Researcher: How does a small helical protein grip a surface that mixes flexible, positively charged arginines with serine hydroxyls and a few aromatic rings? That is the problem posed by this site on a zinc finger CHC2-type domain-containing protein from Planctomycetota.

The target sequence is: MPGLDFQLVREQVAMRDVLQLLQFEAVFRRGDQWRGPCPVHGSRSPRSRSFSVDVRLGRYHCFSCGSRGNTLELWAAVNDKSVFAAAVELCELLRVEIPWVTRW

The starting design, a 92-residue minibinder, is: GGGAEGESEEEQYRIFVMRAAKEYSEEMLEEIVRFAHRFPRLSRKLMRLRRALKVAMRRRSVKGVERVGKKYEEVLVEVDEAEEEEKRAQQQ

Predicted starting complex, target first:
């Protein structure tokens, strides 16, 4: 199995694109800080702001379930997949060439 | 000039969490005020939770913030149920 250049994937996959694919609707926005219901654990209240994301830095954290990470980890957590599978899927969905790496 | 390049990934993440928690505390205050008259019991629960959040923030405890966040989610569900009941009563 070839490896992936995960850093290159993260550079090409913006958090805004991931949030759009998840159909995330921010309840609150202040600059690059967006907040709303958590897509990972599935907040039960539409007014929830437990999910906090920095769309510029590509970081998220949920105050309720504790899920945190970058764009790839968010997709992986929501879809219950490995980070590797998340990277491949995101590249395919966003029409980004998959940056395969041949080790050795 | 120097920079912040020496901070660990975990410390950078903690800084992100604590900044977001400050805004979360402000949002809780808004809810407390909004529901003070309509749902005074729920507003008092939110006040206790906000105090706990401030303690967790002073300690820079991510786990403490998360414990409060989980309980806050439960209170928000109670608020949603209370508002739905109020809506139904107005339609009868």
């Amino acid at each position: 199995m070839p490896g992936l250049d995960f850093q290159l994937v993260r550079e090409q996959v913006a958090m805004r694109d991931v949030l759009q694919l998840l159909q995330f609707e921010a309840v609150f926005r202040r600059g690059d800080q967006w907040r709303g219901p958590c897509p990972v654990h599935g907040s039960r209240s539409p007014r929830s702001r437990s999910f906090s994301v920095d769309v510029r830095l590509g970081r998220y954290h949920c105050f309720s379930c504790g899920s945190r990470g970058n764009t790839l980890e968010l997709w992986a957590a929501v879809n219950d997949k490995s980070v590797f599978a998340a990277a491949v899927e995101l590249c395919e969905l966003l029409r980004v060439e998959i940056p395969w790496v041949t080790r050795w | 000039g120097g920079g912040a390049e020496g901070e660990s990934e975990e410390e950078q993440y903690r800084i992100f969490v604590m900044r977001a928690a400050k805004e979360y505390s402000e949002e809780m205050l808004e809810e407390i005020v909004r529901f003070a008259h309509r749902f005074p019991r729920l507003s008092r629960k939110l006040m206790r939770l906000r105090r706990a959040l401030k303690v967790a923030m002073r300690r820079r405890s991510v786990k403490g913030v998360e414990r409060v966040g989980k309980k806050y989610e439960e209170v928000l569900v109670e608020v949603d149920e209370a508002e739905e009941e109020e809506k139904r009563a107005q339609q009868q």

Modeller: All the structures and binding changes here are a computational model's predictions, not observations. The binder engages through its first and third helices. Helix 1 lies against the target's strands and its loop residue F63, while helix 3 follows the target's arginine- and serine-rich loop from S43 to S50. Each replacement is compared with the working design, the best one so far.

Researcher: What does E66N do in helix 3?

Modeller: It is predicted to be neutral. The glutamate hydrogen-bonds to the target's H61 and rests against H61, F63 and G66. The shorter, uncharged asparagine keeps only the hydrogen bond, which suggests that the charge and extra packing are dispensable. E66 stays.

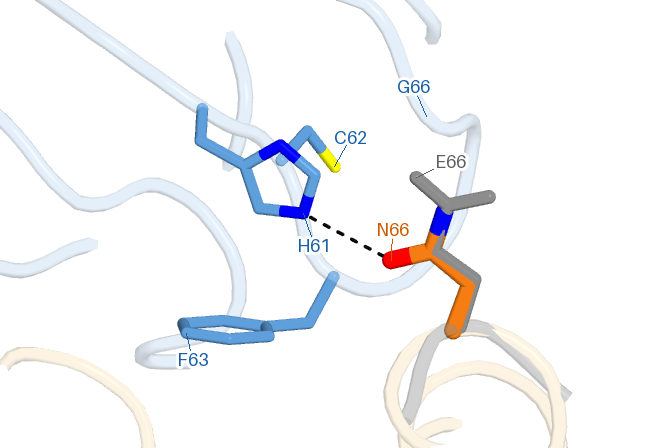
E66N beside target H61, F63 and G66, with the old side chain gray, the new one orange and the target's residues blue. Dashes in these pictures mark polar contacts in a single prediction; the description keeps to bonds found in a majority of the models.

Researcher: And A20W, in helix 1?

Modeller: The modelled interface deteriorates. Alanine sits against the target's F63, and tryptophan reaches R35 and S52 as well. Although the binder's E23 gains a salt bridge to target R35, its Q12 loses a hydrogen bond to target R59, and its F16 leaves target V53 and Y60. The large ring may be displacing the neighbouring part of the helix.

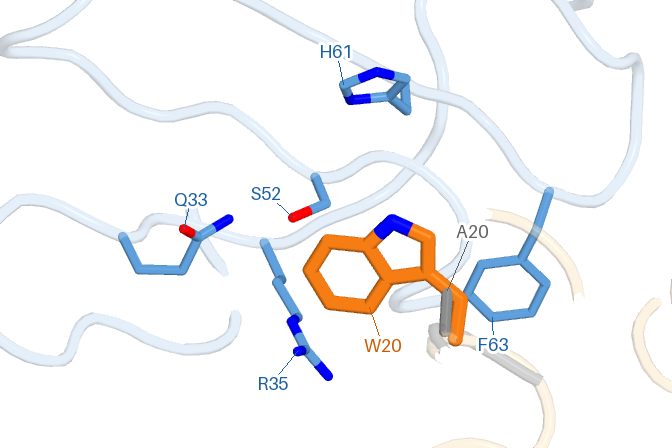
A20W with target R35, S52 and F63, the old binder superposed on the new pose.

Researcher: What about a smaller increase in size, A20V?

Modeller: That brings a large predicted loss. Valine touches the target's S52 and F63, and the binder's Y13 gains a hydrogen bond to target H61. However, binder Q12 again loses target R59, and binder F16 slips off target V53 and R59. Both replacements suggest a tight space suited to alanine, which stays. Valine's branching near the backbone is awkward in a helix and might explain why it fares worse than tryptophan.

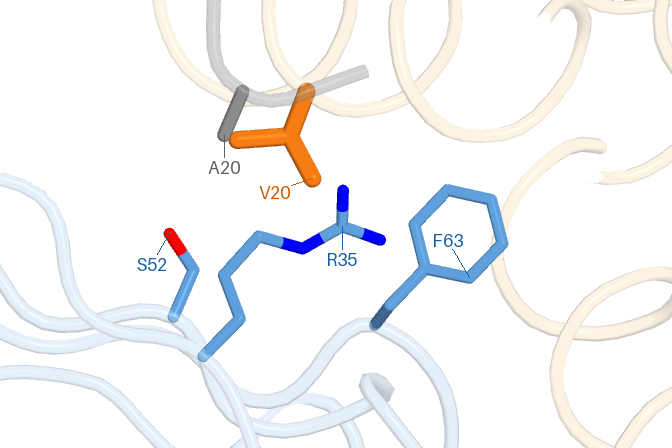
A20V near target R35, S52 and F63.

Researcher: How does E30D fare in helix 1?

Modeller: There is no appreciable predicted change. Neither acid holds a steady contact with the target, so shortening the side chain has little to disturb. The binder keeps E30.

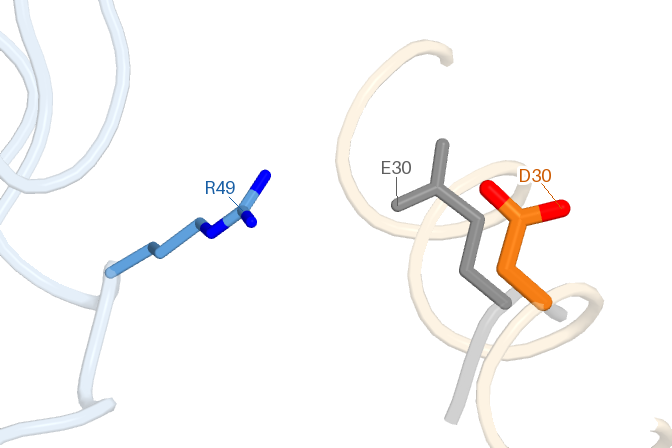
E30D shown with target R49.

Researcher: What happens with F16T, on the same helix?

Modeller: The predicted effect is neutral. Phenylalanine spreads across the target's strand residues S52, V53, D54, R59, Y60 and H61, whereas threonine makes no lasting contact. The binder's Q12, V17 and A21 also lose target R59, H61 and F63, respectively. The contacts do not explain why this costs so little. F16 stays, but an extensively packed residue is not necessarily an essential one.

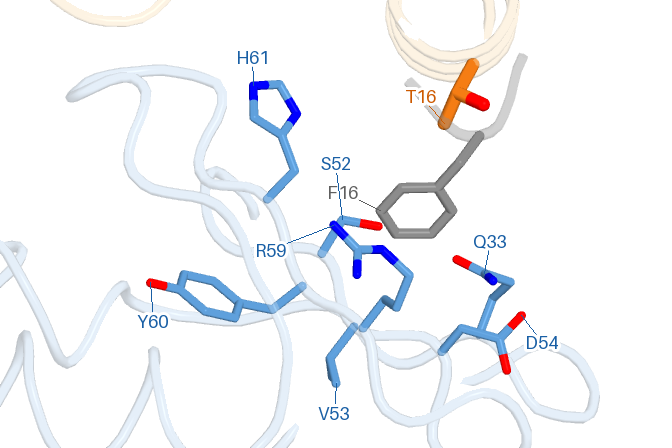
F16T facing target S52, V53, D54, R59, Y60 and H61.

Researcher: Back in helix 3, what does E73H do?

Modeller: It is predicted to be strongly deleterious. The glutamate hydrogen-bonds to the target's loop serines S43, S48 and S50, and lies against S50 and S64. With histidine, the binder cannot be placed reliably, so its new contacts are unknown. A bulky, mostly uncharged ring is plausibly a poor substitute for a carboxylate accepting hydrogen bonds from several hydroxyls.

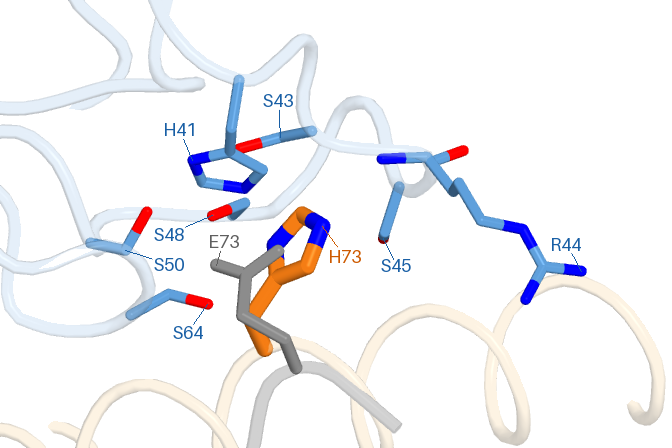
E73H among target S43, S48, S50 and S64, with the variant superposed on the earlier design's pose.

Researcher: And R19K, in helix 1?

Modeller: The modelled interface is about as good as before. Arginine only grazes the target's Q33, and lysine does likewise while preserving the positive charge. R19 is retained.

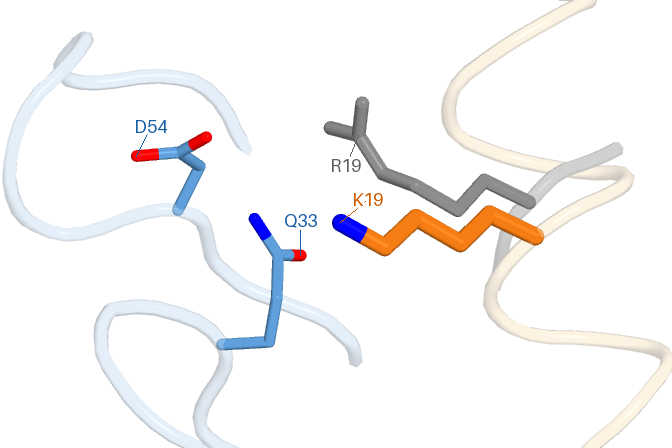
R19K near target Q33 and D54.

Researcher: What is the result of E73L?

Modeller: The modelled interface deteriorates sharply. Leucine rests against the target's S50, F63 and S64, but its hydrocarbon side chain cannot hydrogen-bond to the serines. The binder shifts, forming salt bridges from its E30 and E31 to target R30 and R49. It loses the bridge from its E10 to target R68, along with the packing of its V17 and A21. The serine contacts may therefore help position the whole binder.

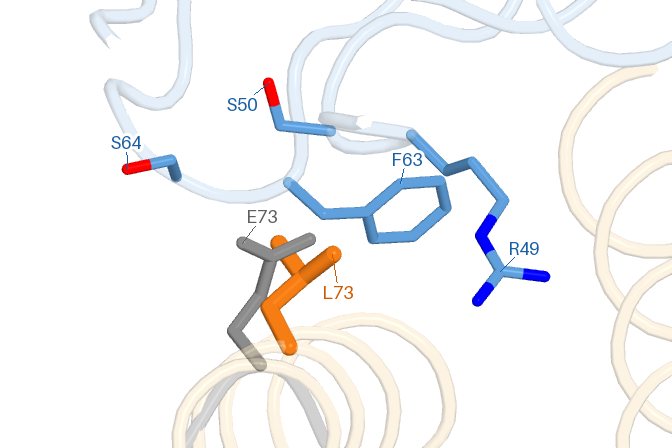
E73L with target S50, F63 and S64, the old binder superposed on the new pose.

Researcher: One turn along, how does L76M compare?

Modeller: It brings neither a predicted gain nor a loss. Leucine lies against the target's R47 and S48, and methionine keeps only R47. Other contacts reshuffle, with the binder's E23 trading its salt bridge to target R30 for one to R35. Either hydrophobic side chain seems adequate beside the arginine, and L76 stays.

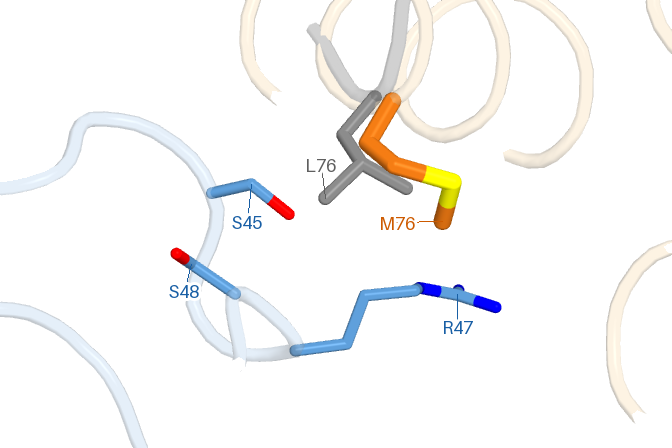
L76M alongside target S45, R47 and S48.

Researcher: What does the model make of E73I?

Modeller: The predicted effect is strongly negative. Isoleucine contacts the target's R49 and S50, with none of glutamate's hydrogen bonds. The binder moves again, and its V17 leaves target H61 while its A20 and A21 leave target F63. New salt bridges from binder E9 and E31 to target R59 and R49 apparently fail to compensate. As with leucine, nonpolar packing seems unable to replace the polar contacts, so E73 remains.

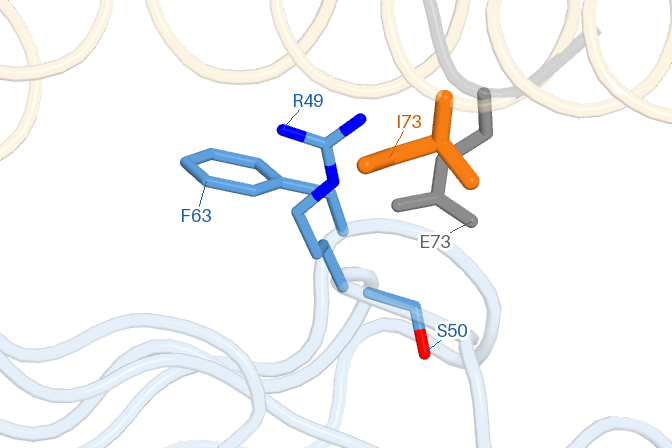
E73I with target R49, S50 and F63, the old binder superposed on the new pose.

Researcher: Does R19N make a difference?

Modeller: It is predicted to be neutral. Asparagine gives up both the positive charge and the faint contact with target Q33. Together with the lysine result, this suggests that little depends on binder position 19 in this design. The arginine stays.

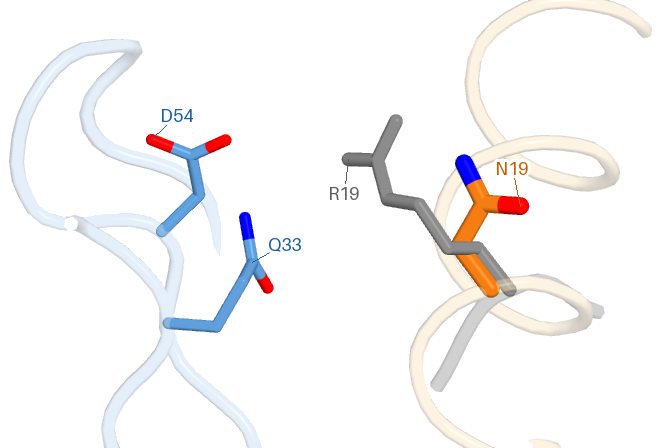
R19N shown with target Q33 and D54.

Researcher: What about E81D, farther along helix 3?

Modeller: Predicted binding is essentially unchanged. Glutamate just brushes the target's R44, while aspartate keeps the charge without any steady contact. The binder's Q12 also loses its hydrogen bond to target R59, at no evident cost. This step leaves E81 in place.

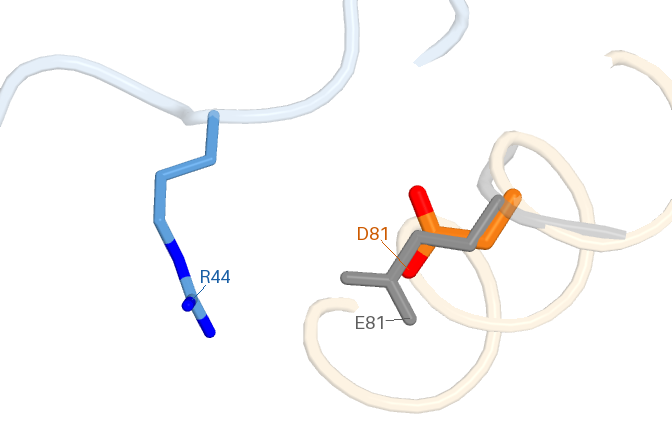
E81D near target R44.

Researcher: How does Y13N fare in helix 1?

Modeller: The modelled interface improves. Tyrosine lies against the target's R68. Asparagine keeps that contact and adds a hydrogen bond to target H61, so its compact amide seems well matched to the histidine. Elsewhere, binder E23 gains a salt bridge to target R35 and binder E73 a hydrogen bond to target H41, while binder A21 and Y24 lose some packing. The benefit may come from this wider adjustment as well as the new local bond. Y13N joins the working design.

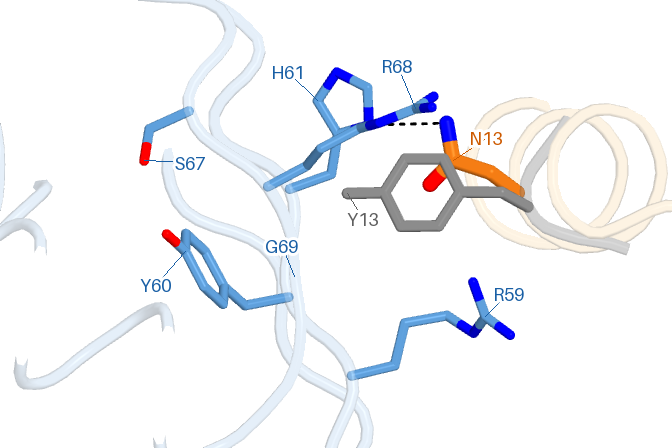
Y13N beside target R59, H61 and R68.

Researcher: On that background, what does E81N do?

Modeller: It gives a predicted loss. Like aspartate, asparagine drops the marginal contact with target R44, so the contacts alone do not account for the difference. Removing a negative charge may weaken longer-range attraction to the arginine-rich loop, although the two replacements are made in different working designs. E81 stays.

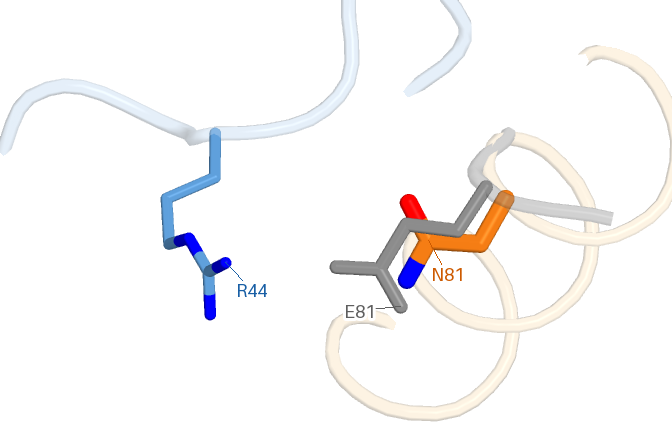
E81N shown with target R44.

Researcher: And E31F, in helix 1?

Modeller: That replacement is predicted to be deleterious. Glutamate hardly reaches the target's R47, whereas phenylalanine settles against it, and the binder's F16 loses contact with target R59. Aromatic rings can pair well with arginine, but here the added packing may be worth less than a negative charge nearby. The working design keeps E31.

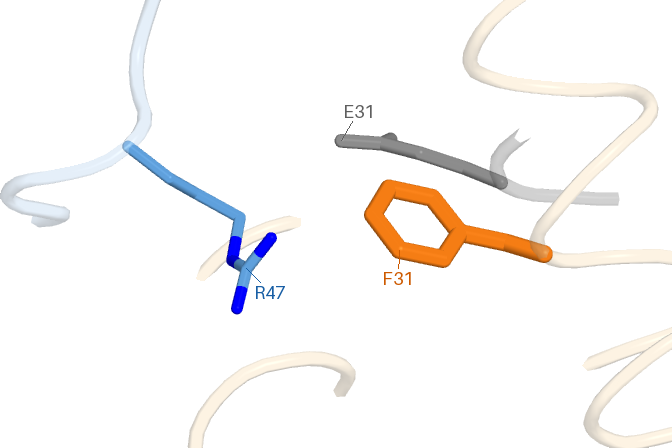
E31F next to target R47.

Researcher: What happens with E73D?

Modeller: The predicted effect is positive. In the working design, glutamate hydrogen-bonds to the target's H41, S43, S48, S50 and S64. Aspartate bonds only to S48 and S50, and the binder's F35 comes to rest against target R47. Unlike histidine, leucine and isoleucine, aspartate preserves the carboxylate. Its shorter side chain may hold that group in better geometry, with less flexibility to give up on binding, despite having fewer partners. E73D is carried forward alongside Y13N.

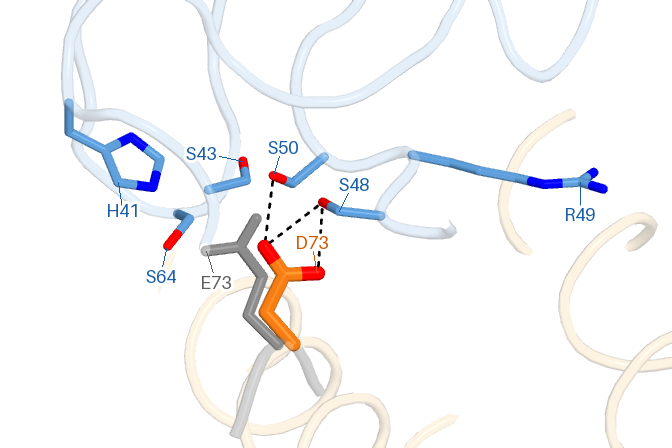
E73D among target H41, S43, S48, S50 and S64.

Researcher: How does E27Q compare, in helix 1?

Modeller: The modelled interface deteriorates. Glutamate forms salt bridges to the target's R35 and R49 and also lies against F28. Glutamine has a similar shape but no charge, and retains only packing against R49. The binder's E23 loses its own bridge to target R35, though its backbone gains a hydrogen bond there, and binder F35 leaves target R47. The arginine pair appears to need an acid between them, so E27 stays.

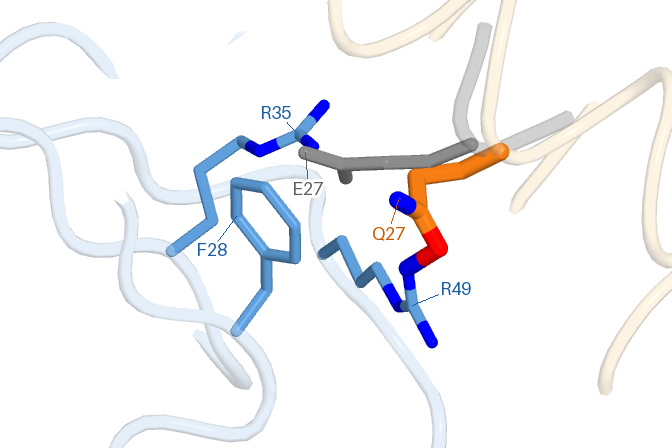
E27Q with target F28, R35 and R49.

Researcher: Which design comes out best overall?

Modeller: The one carrying Y13N+E73D, with a large predicted gain over the start and a confidently modelled interface.

Its sequence is: GGGAEGESEEEQNRIFVMRAAKEYSEEMLEEIVRFAHRFPRLSRKLMRLRRALKVAMRRRSVKGVERVGKKYDEVLVEVDEAEEEEKRAQQQ

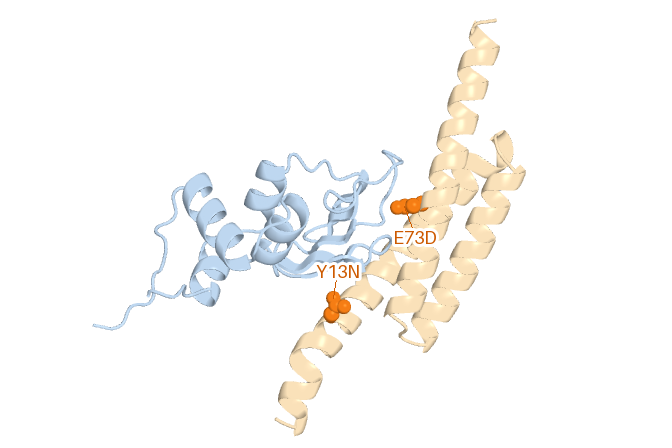
The final complex, with the target pale blue, the binder pale orange and the side chains changed by Y13N+E73D as orange spheres.

Researcher: What does this target want from a binder?

Modeller: The predictions favor a carboxylate at binder position 73, preferably aspartate, facing target S48 and S50. They also favor asparagine at binder position 13 beside target H61, alanine at 20 against target F63, and glutamate at 27 between target R35 and R49.

The binder's E23, D80 and E83 add salt bridges to target arginines, and its V17, Y24 and V65 surround target F63, although none of these is varied. Binder F16 covers the strands yet tolerates threonine, and positions 19, 30, 66 and 76 accept the replacements tried.

The predictions argue against histidine or hydrophobic residues at binder position 73, extra bulk at 20, and removing the negative charge at 27, 31 or 81. On this surface, well-placed polar groups appear to matter more than added contact area.